Interviewer: The target is a PucR C-terminal helix-turn-helix domain-containing protein from Eubacteriales, and the binder is an antibody Fv.

Target: MDKNLLHTGISFIENDLNISKTSSYLFLHRNTLIYRLEKIKEILGLDIKTFKDAFIFYISIKSYFISKP

Starting heavy-chain and light-chain variable domains, each numbered sequentially from its own first residue: VH: EVQLVESGGGLVQPGGSLRLSCAASGFDFDEYGMSWVRQAPGKGLEWVSVIGFDGNTNYADSVKGRFTISRHNSKNTLYLQMNSLRAEDTAVYYCARASPESEVWGQGTTVTVSS VL: DIVMTQSPSFLSASVGDRVTITCRASQGLLFGALAWYQQKPGKAPKLLIYATYFLQSGVPSRFSGSGSGTEFTLTISSLQPEDFATYYCQQHNEPSRWTFGQGTKLEIK

The predicted pose of the binder on its target:
């Protein structure tokens, strides 16, 4: 998966599943943000605009990148 | 090719003003946030200001009230109006896209504030 | 503001060495709210790692980022002569002002 899609998904969740807030946080146009959220849905089958799918996405990403010391 | 070119730097006395410009090319300027970052001689990087594609701004405490960031999208140009300049504002000023994923930097323009 | 403290401030190493640079934040950062930059003398900074973990396009795979919370690490797995530079971490935690660490100057023996 494209790293920018992962970063967008992480940032979206960290900004409370809020498109406007995430757009401002990333300095990324809303249309590009919406496109990336749709690409995540296409690739993973997860609609992270919903809490259930956002939760699965967030835990999966954190488990992959956060190694225990 | 994506390019950012800063201009407007120079020597100015304390209390003076300068306006920096950043000419952007090679990308859709109005779709990106833009920022200014400075580096004092021999020192590290210091974030100065950011402006979103929507015009929203934020400033470092050290410059708030004295500096104004702005953009002219039809001219693909970012500006930094610097007023009430102090010796500690002496630095190379870099223009950058405010994108954490694909940040592009200019070559910098030097501002020297000295009596 | 969130204070970013890098260690070491200065590092000397040989080609082929594994190098680790640490960045500590004065408070916990949001997941993915850290970047690493490389700056060579006389040049503008270059983004190496964004969102804490992700290599920027065109950056060699010997660079990697790790960490979470308040402690973050940039690792160069096998140092090359072109890696002589100063390295900076930067946080862009919501809704903070973006701040840089003080820098780590890396010299090649």
């Amino acid at each position: 998966m494209d790293k920018n899609l992962l970063h967008t998904g992480i940032s979206f969740i960290e900004n409370d599943l809020n498109i406007s807030k995430t757009s401002s946080y990333l300095f990324l146009h809303r249309n590009t943000l919406i496109y990336r959220l749709e690409k995540i849905k296409e690739i993973l089958g997860l609609d992270i605009k919903t809490f259930k799918d956002a939760f699965i996405f967030y835990i999966s990403i954190k488990s992959y990148f956060i190694s225990k010391p | 090719e994506v390019q950012l070119v800063e201009s407007g730097g120079g020597l100015v006395q304390p209390g003076g003003s300068l306006r920096l410009s950043c000419a952007a090319s090679g990308f859709d300027f109005d779709e990106y946030g833009m920022s200014w970052v400075r580096q004092a001689p021999g020192k590290g990087l210091e974030w100065v200001s950011v402006i979103g594609f929507d015009g929203n701004t934020n400033y470092a405490d050290s410059v708030k009230g004295r500096f104004t960031i702005s953009r002219h999208n039809s001219k693909n140009t970012l500006y930094l109006q610097m007023n009430s300049l102090r010796a500690e504002d002496t630095a190379v000023y870099y223009c950058a896209r405010a994108s954490p994923e694909s940040e592009v930097w200019g070559q910098g323009t030097t501002v020297t504030v000295s009596s | 503001d969130i204070v970013m403290t890098q260690s070491p401030s200065f590092l000397s190493a040989s080609v082929g060495d594994r190098v680790t640079i640490t960045c500590r934040a004065s408070q916990g950062l949001l997941f993915g709210a850290l970047a690493w930059y490389q700056q060579k003398p006389g040049k503008a900074p270059k983004l190496l790692i964004y969102a804490t973990y992700f290599l920027q396009s065109g950056v060699p795979s010997r660079f990697s980022g790790s960490g979470s919370g308040t402690e973050f690490t940039l690792t160069i797995s096998s140092l090359q002569p072109e890696d002589f530079a100063t390295y900076y971490c930067q946080q862009h935690n919501e809704p903070s002002r973006w701040t840089f660490g003080q820098g780590t100057k890396l010299e090649i023996k």

Designer: Every structure and every binding outcome discussed here is a computer prediction, not a laboratory measurement.

Interviewer: The first step takes light-chain glycine 32 to asparagine, in CDR-L1. What does the glycine do beforehand?

Designer: Very little: it only grazes the target's His7. The mutation is predicted to destabilize the complex, so the parent stays as it is. Asn32 merely skims the target's Lys62. Nearby, light-chain Leu30 loses Glu14 and light-chain Phe31 loses Ile10, while heavy-chain Glu31 gains hydrogen bonds to His29 and Thr32. A likely reason is size: a side chain now sits where glycine has none, and it brings little contact of its own.

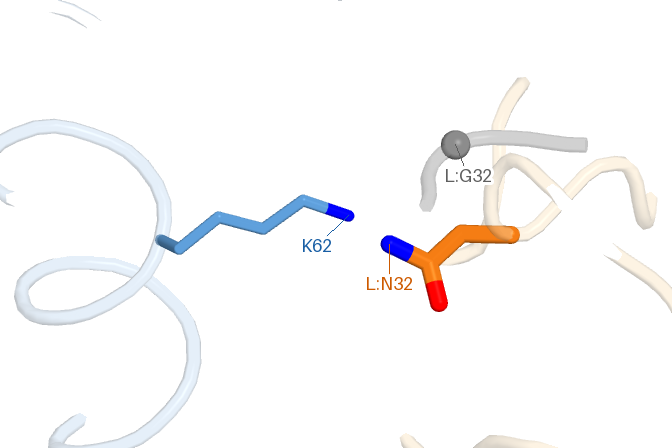
Light-chain glycine 32 to asparagine, with the old side chain in gray, the new one in orange and the target's Lys62 in blue. Throughout, dashed lines are the polar contacts of just the one model drawn; the text goes by what most predictions agree on, which may be fewer bonds.

Interviewer: Next is heavy-chain phenylalanine 53 to asparagine, in CDR-H2.

Designer: Phe53 lies against three target loop residues, Phe27, Leu28 and His29. Swapping it for a small polar residue is predicted to be harmless, no better and no worse, and the parent is kept. Asn53 holds on to His29 alone. Elsewhere, heavy-chain Tyr32 picks up Leu28, and the backbone of heavy-chain Gly33 bonds with that of Phe27. Those gains may offset the lost aromatic contact.

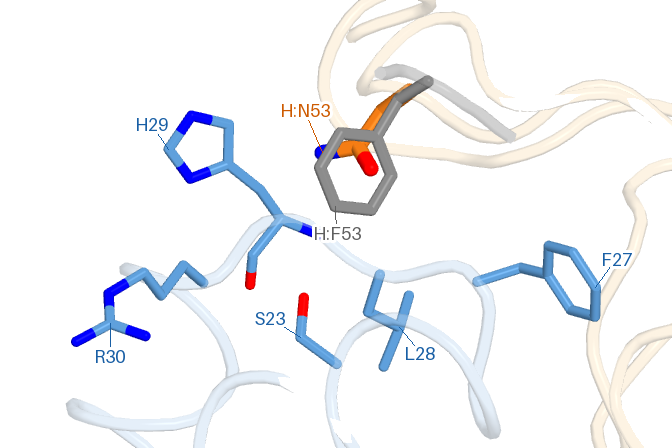
Heavy-chain phenylalanine 53 to asparagine, beside the target's Phe27, Leu28 and His29.

Interviewer: Staying in CDR-H2, what about heavy-chain glycine 52 to isoleucine?

Designer: The glycine has only a marginal contact with the target's Phe27. Predicted affinity neither rises nor falls, so this mutation isn't carried forward. Ile52 does rest against Phe27, a natural match of two nonpolar side chains, and the light-chain Leu55 backbone gains a hydrogen bond to Lys3. The contacts don't show why these additions bring no predicted benefit.

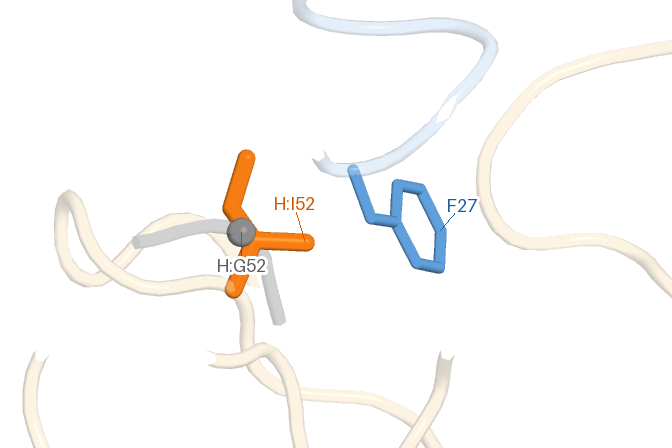
Heavy-chain glycine 52 to isoleucine, beside the target's Phe27.

Interviewer: The following step moves to CDR-L1: light-chain leucine 30 to tyrosine.

Designer: In the parent, Leu30 sits against the target's Glu14. The larger aromatic residue is expected neither to help nor to hurt, and the parent is unchanged. Tyr30 keeps Glu14 and adds the target's Tyr25. The position seems to have room for a bigger side chain, but the extra contact earns nothing in the prediction.

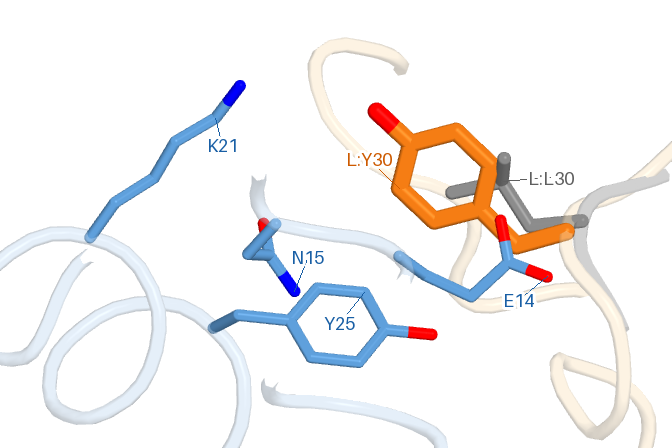
Light-chain leucine 30 to tyrosine, beside the target's Glu14 and Tyr25.

Interviewer: One residue along, light-chain phenylalanine 31 goes to leucine. What does the phenylalanine hold?

Designer: A broad nonpolar patch: the target's Ile10, Phe65 and Ile66, plus Lys62. With leucine the design is a better predicted binder, and it becomes the new parent. Leu31 touches only Lys62 of that group, but its backbone hydrogen-bonds to Glu14. The backbone of light-chain Gly32 now bonds to His7 and Glu14, and light-chain Tyr50 reaches Lys3. On the heavy chain, Ala98 loses Phe27, and Glu101 loses Asn4 and its salt bridge with Arg36. Perhaps the smaller side chain suits this loop better, though the mixed contacts don't settle it.

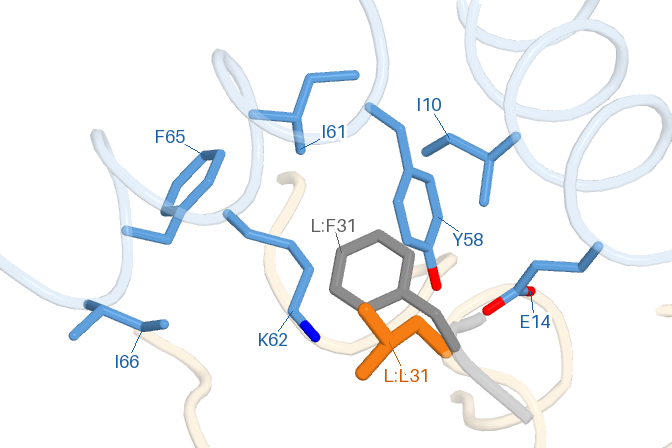
Light-chain phenylalanine 31 to leucine, beside the target's Ile10, Glu14, Lys62 and Phe65.

Interviewer: Now two mutations together: heavy-chain proline 100 to alanine in CDR-H3, and light-chain asparagine 93 to aspartate in CDR-L3.

Designer: In this parent, Pro100 rests on the target's Leu26, while Asn93 just brushes Tyr25. The pair is predicted to be harmful, and the parent stands. Ala100 has no lasting contact with the target, and Asp93 brushes Tyr25 much as before. The loss of proline's nonpolar contact is the visible change, but the step can't separate the two mutations.

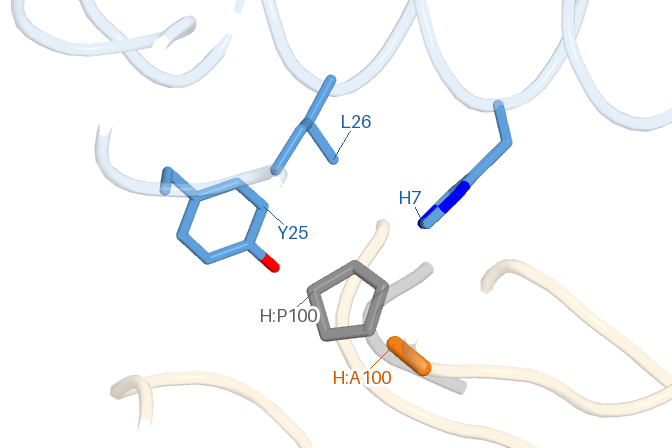
Heavy-chain proline 100 to alanine, beside the target's His7, Tyr25 and Leu26.

Interviewer: Then heavy-chain glycine 33 to proline, in CDR-H1?

Designer: Gly33 makes slight contact with the target's Phe27. The proline version is a poorer predicted binder and is set aside. Pro33 does press against Phe27, and heavy-chain Glu101 regains Asn4 and the salt bridge with Arg36. Against that, heavy-chain Val50 loses Phe27. Proline is bulkier than glycine, so it may be crowding Val50 out of that contact.

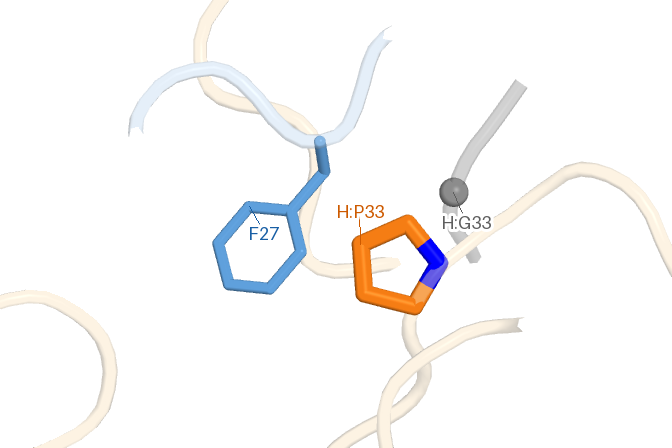
Heavy-chain glycine 33 to proline, beside the target's Phe27.

Interviewer: The next step pairs heavy-chain valine 50 to glutamate, in CDR-H2, with light-chain tyrosine 50 to isoleucine, in the framework beside CDR-L2.

Designer: The valine contacts the target's Phe27; the tyrosine contacts Lys3 and His7. Together the changes are expected to hurt, and neither is kept. Glu50 still touches Phe27, and Ile50 keeps His7 but gives up Lys3. Heavy-chain Ala98, Pro100 and Glu101 all gain contacts, whereas light-chain Trp98 loses Phe27. A charged residue is probably a poor partner for Phe27, but the result belongs to the pair.

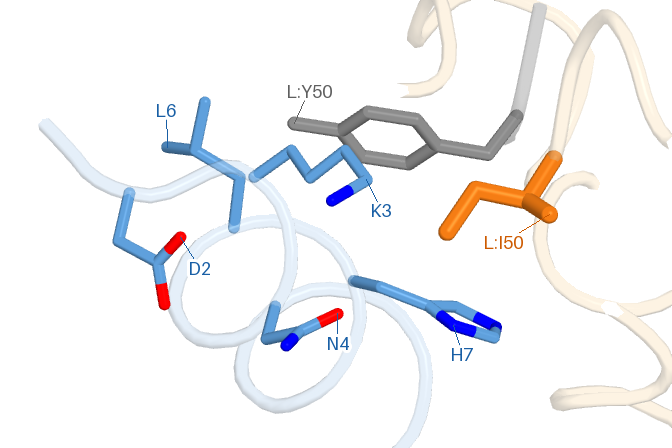
Light-chain tyrosine 50 to isoleucine, beside the target's Lys3, Asn4 and His7.

Interviewer: In CDR-L2, light-chain alanine 51 goes to tyrosine. What is the alanine near?

Designer: It lightly touches the target's His7 and Ile10. Predicted affinity falls sharply, one large drop from a single mutation, and the parent keeps its alanine. The model can't place Tyr51 with any confidence, so there are no new contacts to read. The likeliest explanation is size, with a bulky ring replacing a very small side chain.

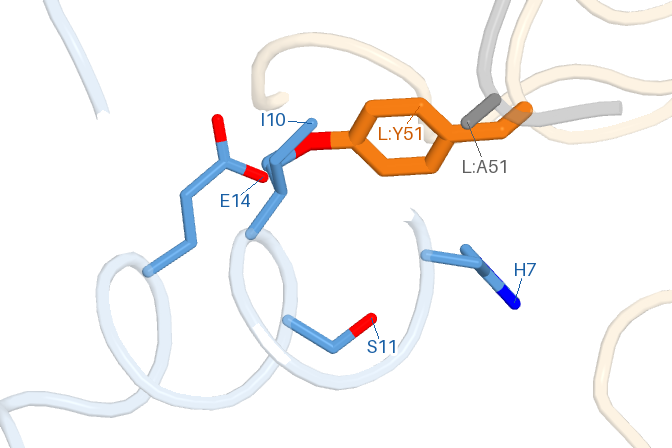
Light-chain alanine 51 to tyrosine, beside the target's His7, Ile10, Ser11 and Glu14.

Interviewer: Another pair: heavy-chain phenylalanine 53 to leucine and light-chain phenylalanine 54 to leucine, in CDR-H2 and CDR-L2.

Designer: Heavy-chain Phe53 covers the target's Phe27, Leu28 and His29. Light-chain Phe54 sits among Leu6, Ile10, Ile61 and Phe65. The double change is predicted to stabilize the complex, and both leucines go into the new parent. Leu53 keeps all three of its partners; Leu54 keeps Leu6 and Phe65, gains His7 and drops the two isoleucines. Heavy-chain Glu31 also gains a hydrogen bond to His29, Ala98 touches Phe27 and Glu101 touches Asn4. Leucine apparently supplies enough nonpolar surface at these sites, but how much each mutation contributes is unknown.

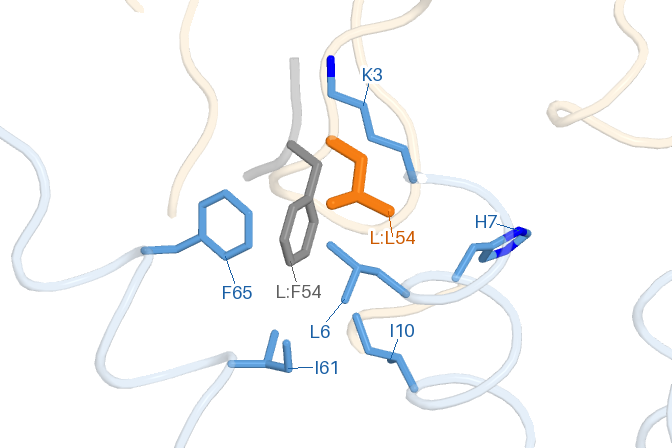
Light-chain phenylalanine 54 to leucine, beside the target's Leu6, His7, Ile10, Ile61 and Phe65.

Interviewer: From that parent, heavy-chain glutamate 31 goes to arginine while heavy-chain leucine 53 returns to phenylalanine.

Designer: Glu31 hydrogen-bonds to the target's His29, and Leu53 holds Phe27, Leu28 and His29. This combination is predicted to destabilize the complex, so the parent keeps both residues. Phe53 touches the same three residues as Leu53, while Arg31 only skims Phe27 and His29. The missing hydrogen bond from Glu31 may matter, though the return to phenylalanine could contribute too.

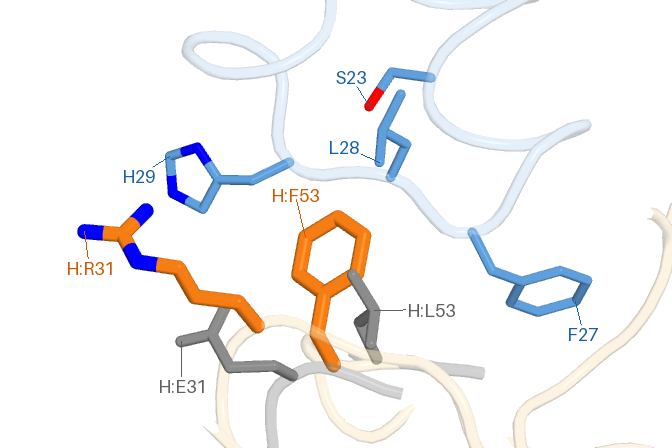
Heavy-chain glutamate 31 to arginine and leucine 53 to phenylalanine, beside the target's Phe27, Leu28 and His29.

Interviewer: What about light-chain leucine 31 to glycine together with light-chain tyrosine 50 to phenylalanine?

Designer: Leu31 touches the target's Tyr58 and Lys62, with a backbone hydrogen bond to Glu14. Tyr50 hydrogen-bonds to Asn4 and lies against His7. As a pair, the mutations make a poorer predicted binder, and the parent is retained. Gly31 keeps only the backbone bond; Phe50 keeps His7 and meets Lys3, but loses the bond to Asn4. Light-chain Trp98 also loses Phe27. Phenylalanine lacks tyrosine's hydroxyl and glycine has no side chain, so either change could plausibly cost binding.

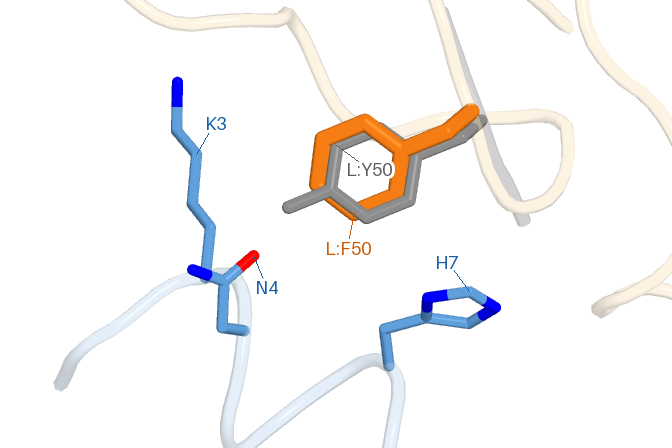
Light-chain tyrosine 50 to phenylalanine, beside the target's Lys3, Asn4 and His7.

Interviewer: Two more light-chain mutations come together: leucine 30 to threonine and leucine 54 to glycine.

Designer: Leu30 rests on the target's Glu14; Leu54 contacts Leu6, His7 and Phe65. Predicted affinity falls, and neither change is adopted. Thr30 stays on Glu14, but Gly54 has just a trace of contact with Phe65. On the heavy chain, Pro100 gains Tyr25 and Leu26, while Glu31 loses its bond to His29 and Glu101 its salt bridge with Arg36. Stripping away Leu54's nonpolar side chain is the likelier cause, though the pair leaves that unproven.

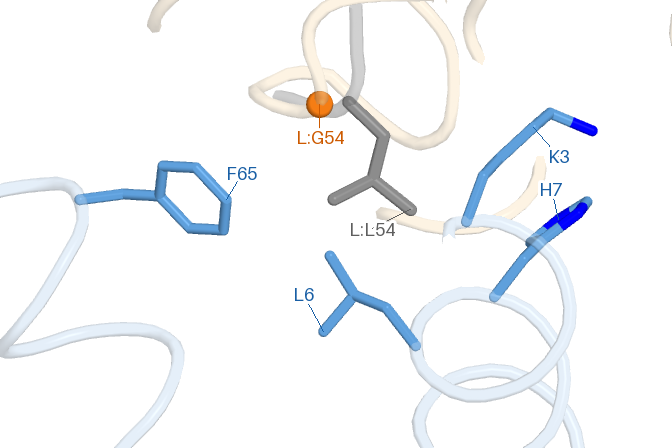
Light-chain leucine 54 to glycine, beside the target's Lys3, Leu6, His7 and Phe65.

Interviewer: In CDR-L3, light-chain histidine 92 goes to glutamine.

Designer: His92 lies against the target's Tyr25 and also hydrogen-bonds to it through its backbone. The mutation is predicted to make no real difference, and the parent carries on with histidine. Gln92 keeps the backbone bond but loses the side-chain contact. Since that bond doesn't come from the side chain, its survival may explain the tolerance.

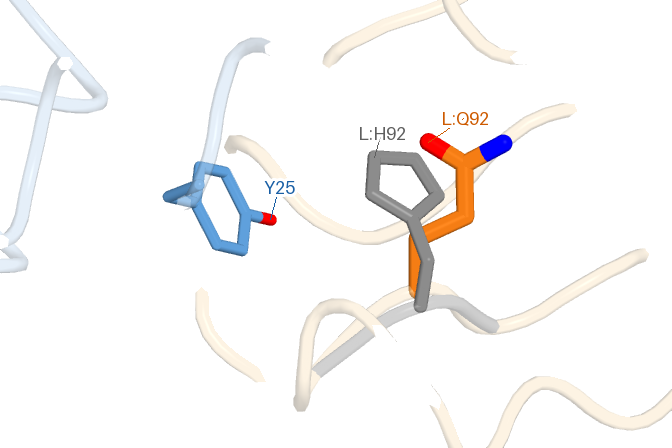
Light-chain histidine 92 to glutamine, beside the target's Tyr25.

Interviewer: And heavy-chain serine 99 to glutamine, in CDR-H3?

Designer: Ser99 has a faint contact with the target's Leu26. Predicted affinity holds level, so the parent is unchanged. Gln99 is longer and finds new partners: it lies against Phe27, and its side chain hydrogen-bonds to that residue's backbone. Meanwhile heavy-chain Glu101 loses its packing against His7, which may cancel the gain.

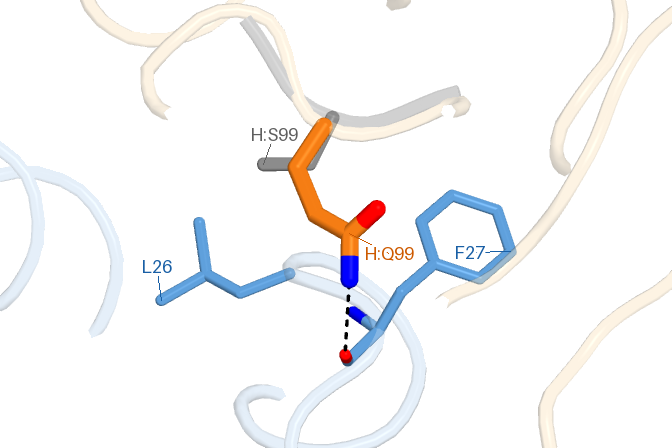
Heavy-chain serine 99 to glutamine, beside the target's Leu26 and Phe27.

Interviewer: The next pair is heavy-chain valine 50 to serine and light-chain glycine 32 to aspartate.

Designer: Val50 contacts the target's Phe27, and Gly32 hydrogen-bonds to Glu14 through its backbone. The pair is predicted to be very harmful, and the parent stays. Ser50 has no stable contact with the target. Asp32 touches His7, Ile10, Ser11 and Tyr25, with hydrogen bonds to the last two, yet light-chain Leu31 loses Lys62 and Leu54 loses Leu6. Serine is smaller and more polar than valine, a likely handicap beside Phe27, but the blame can't be divided.

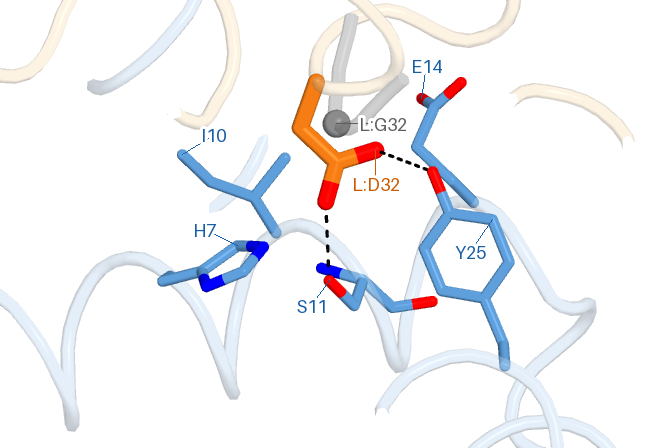
Light-chain glycine 32 to aspartate, beside the target's His7, Ile10, Ser11, Glu14 and Tyr25.

Interviewer: Which design finishes as the best?

Designer: The current parent, with three mutations: leucine at light-chain 31, heavy-chain 53 and light-chain 54. It is a far better predicted binder than the start, and its modelled interface carries moderate confidence.

Final heavy-chain and light-chain variable domains: VH: EVQLVESGGGLVQPGGSLRLSCAASGFDFDEYGMSWVRQAPGKGLEWVSVIGLDGNTNYADSVKGRFTISRHNSKNTLYLQMNSLRAEDTAVYYCARASPESEVWGQGTTVTVSS VL: DIVMTQSPSFLSASVGDRVTITCRASQGLLLGALAWYQQKPGKAPKLLIYATYLLQSGVPSRFSGSGSGTEFTLTISSLQPEDFATYYCQQHNEPSRWTFGQGTKLEIK

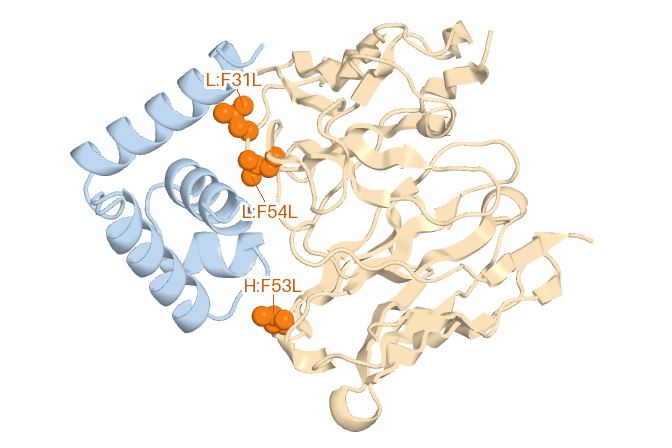
The whole final complex, with the target in pale blue, the binder in pale orange and the side chains that differ from the start as orange spheres.

Interviewer: So what does this target want from a binder?

Designer: The predictions favor nonpolar side chains of moderate size around its exposed Phe27 and its Leu6 and Phe65 patch. Heavy-chain 50 suits valine; glutamate and serine both appear in poorer pairs. Leucine works at heavy-chain 53 and light-chain 54, though the two arrive together, and asparagine in place of the original Phe53 is neutral. Light-chain 31 has the clearest evidence: leucine alone improves on phenylalanine.

Small residues are favored at light-chain 32 and 51, where asparagine and tyrosine respectively do harm on their own, and glycine is preferred to proline at heavy-chain 33. Polar groups have a place too: light-chain Tyr50 bonds to Asn4 and heavy-chain Glu31 to His29, but their replacements are tested only in pairs. The Glu101 salt bridge with Arg36 is no reliable guide, since it disappears in one improved design and returns in poorer ones.

Heavy-chain 52 and 99 and light-chain 30 and 92 tolerate the single changes tried. What the predictions advise against is bulk at the glycine and alanine sites, charge or lost nonpolar surface facing Phe27, and the assumption that more contacts mean stronger predicted binding.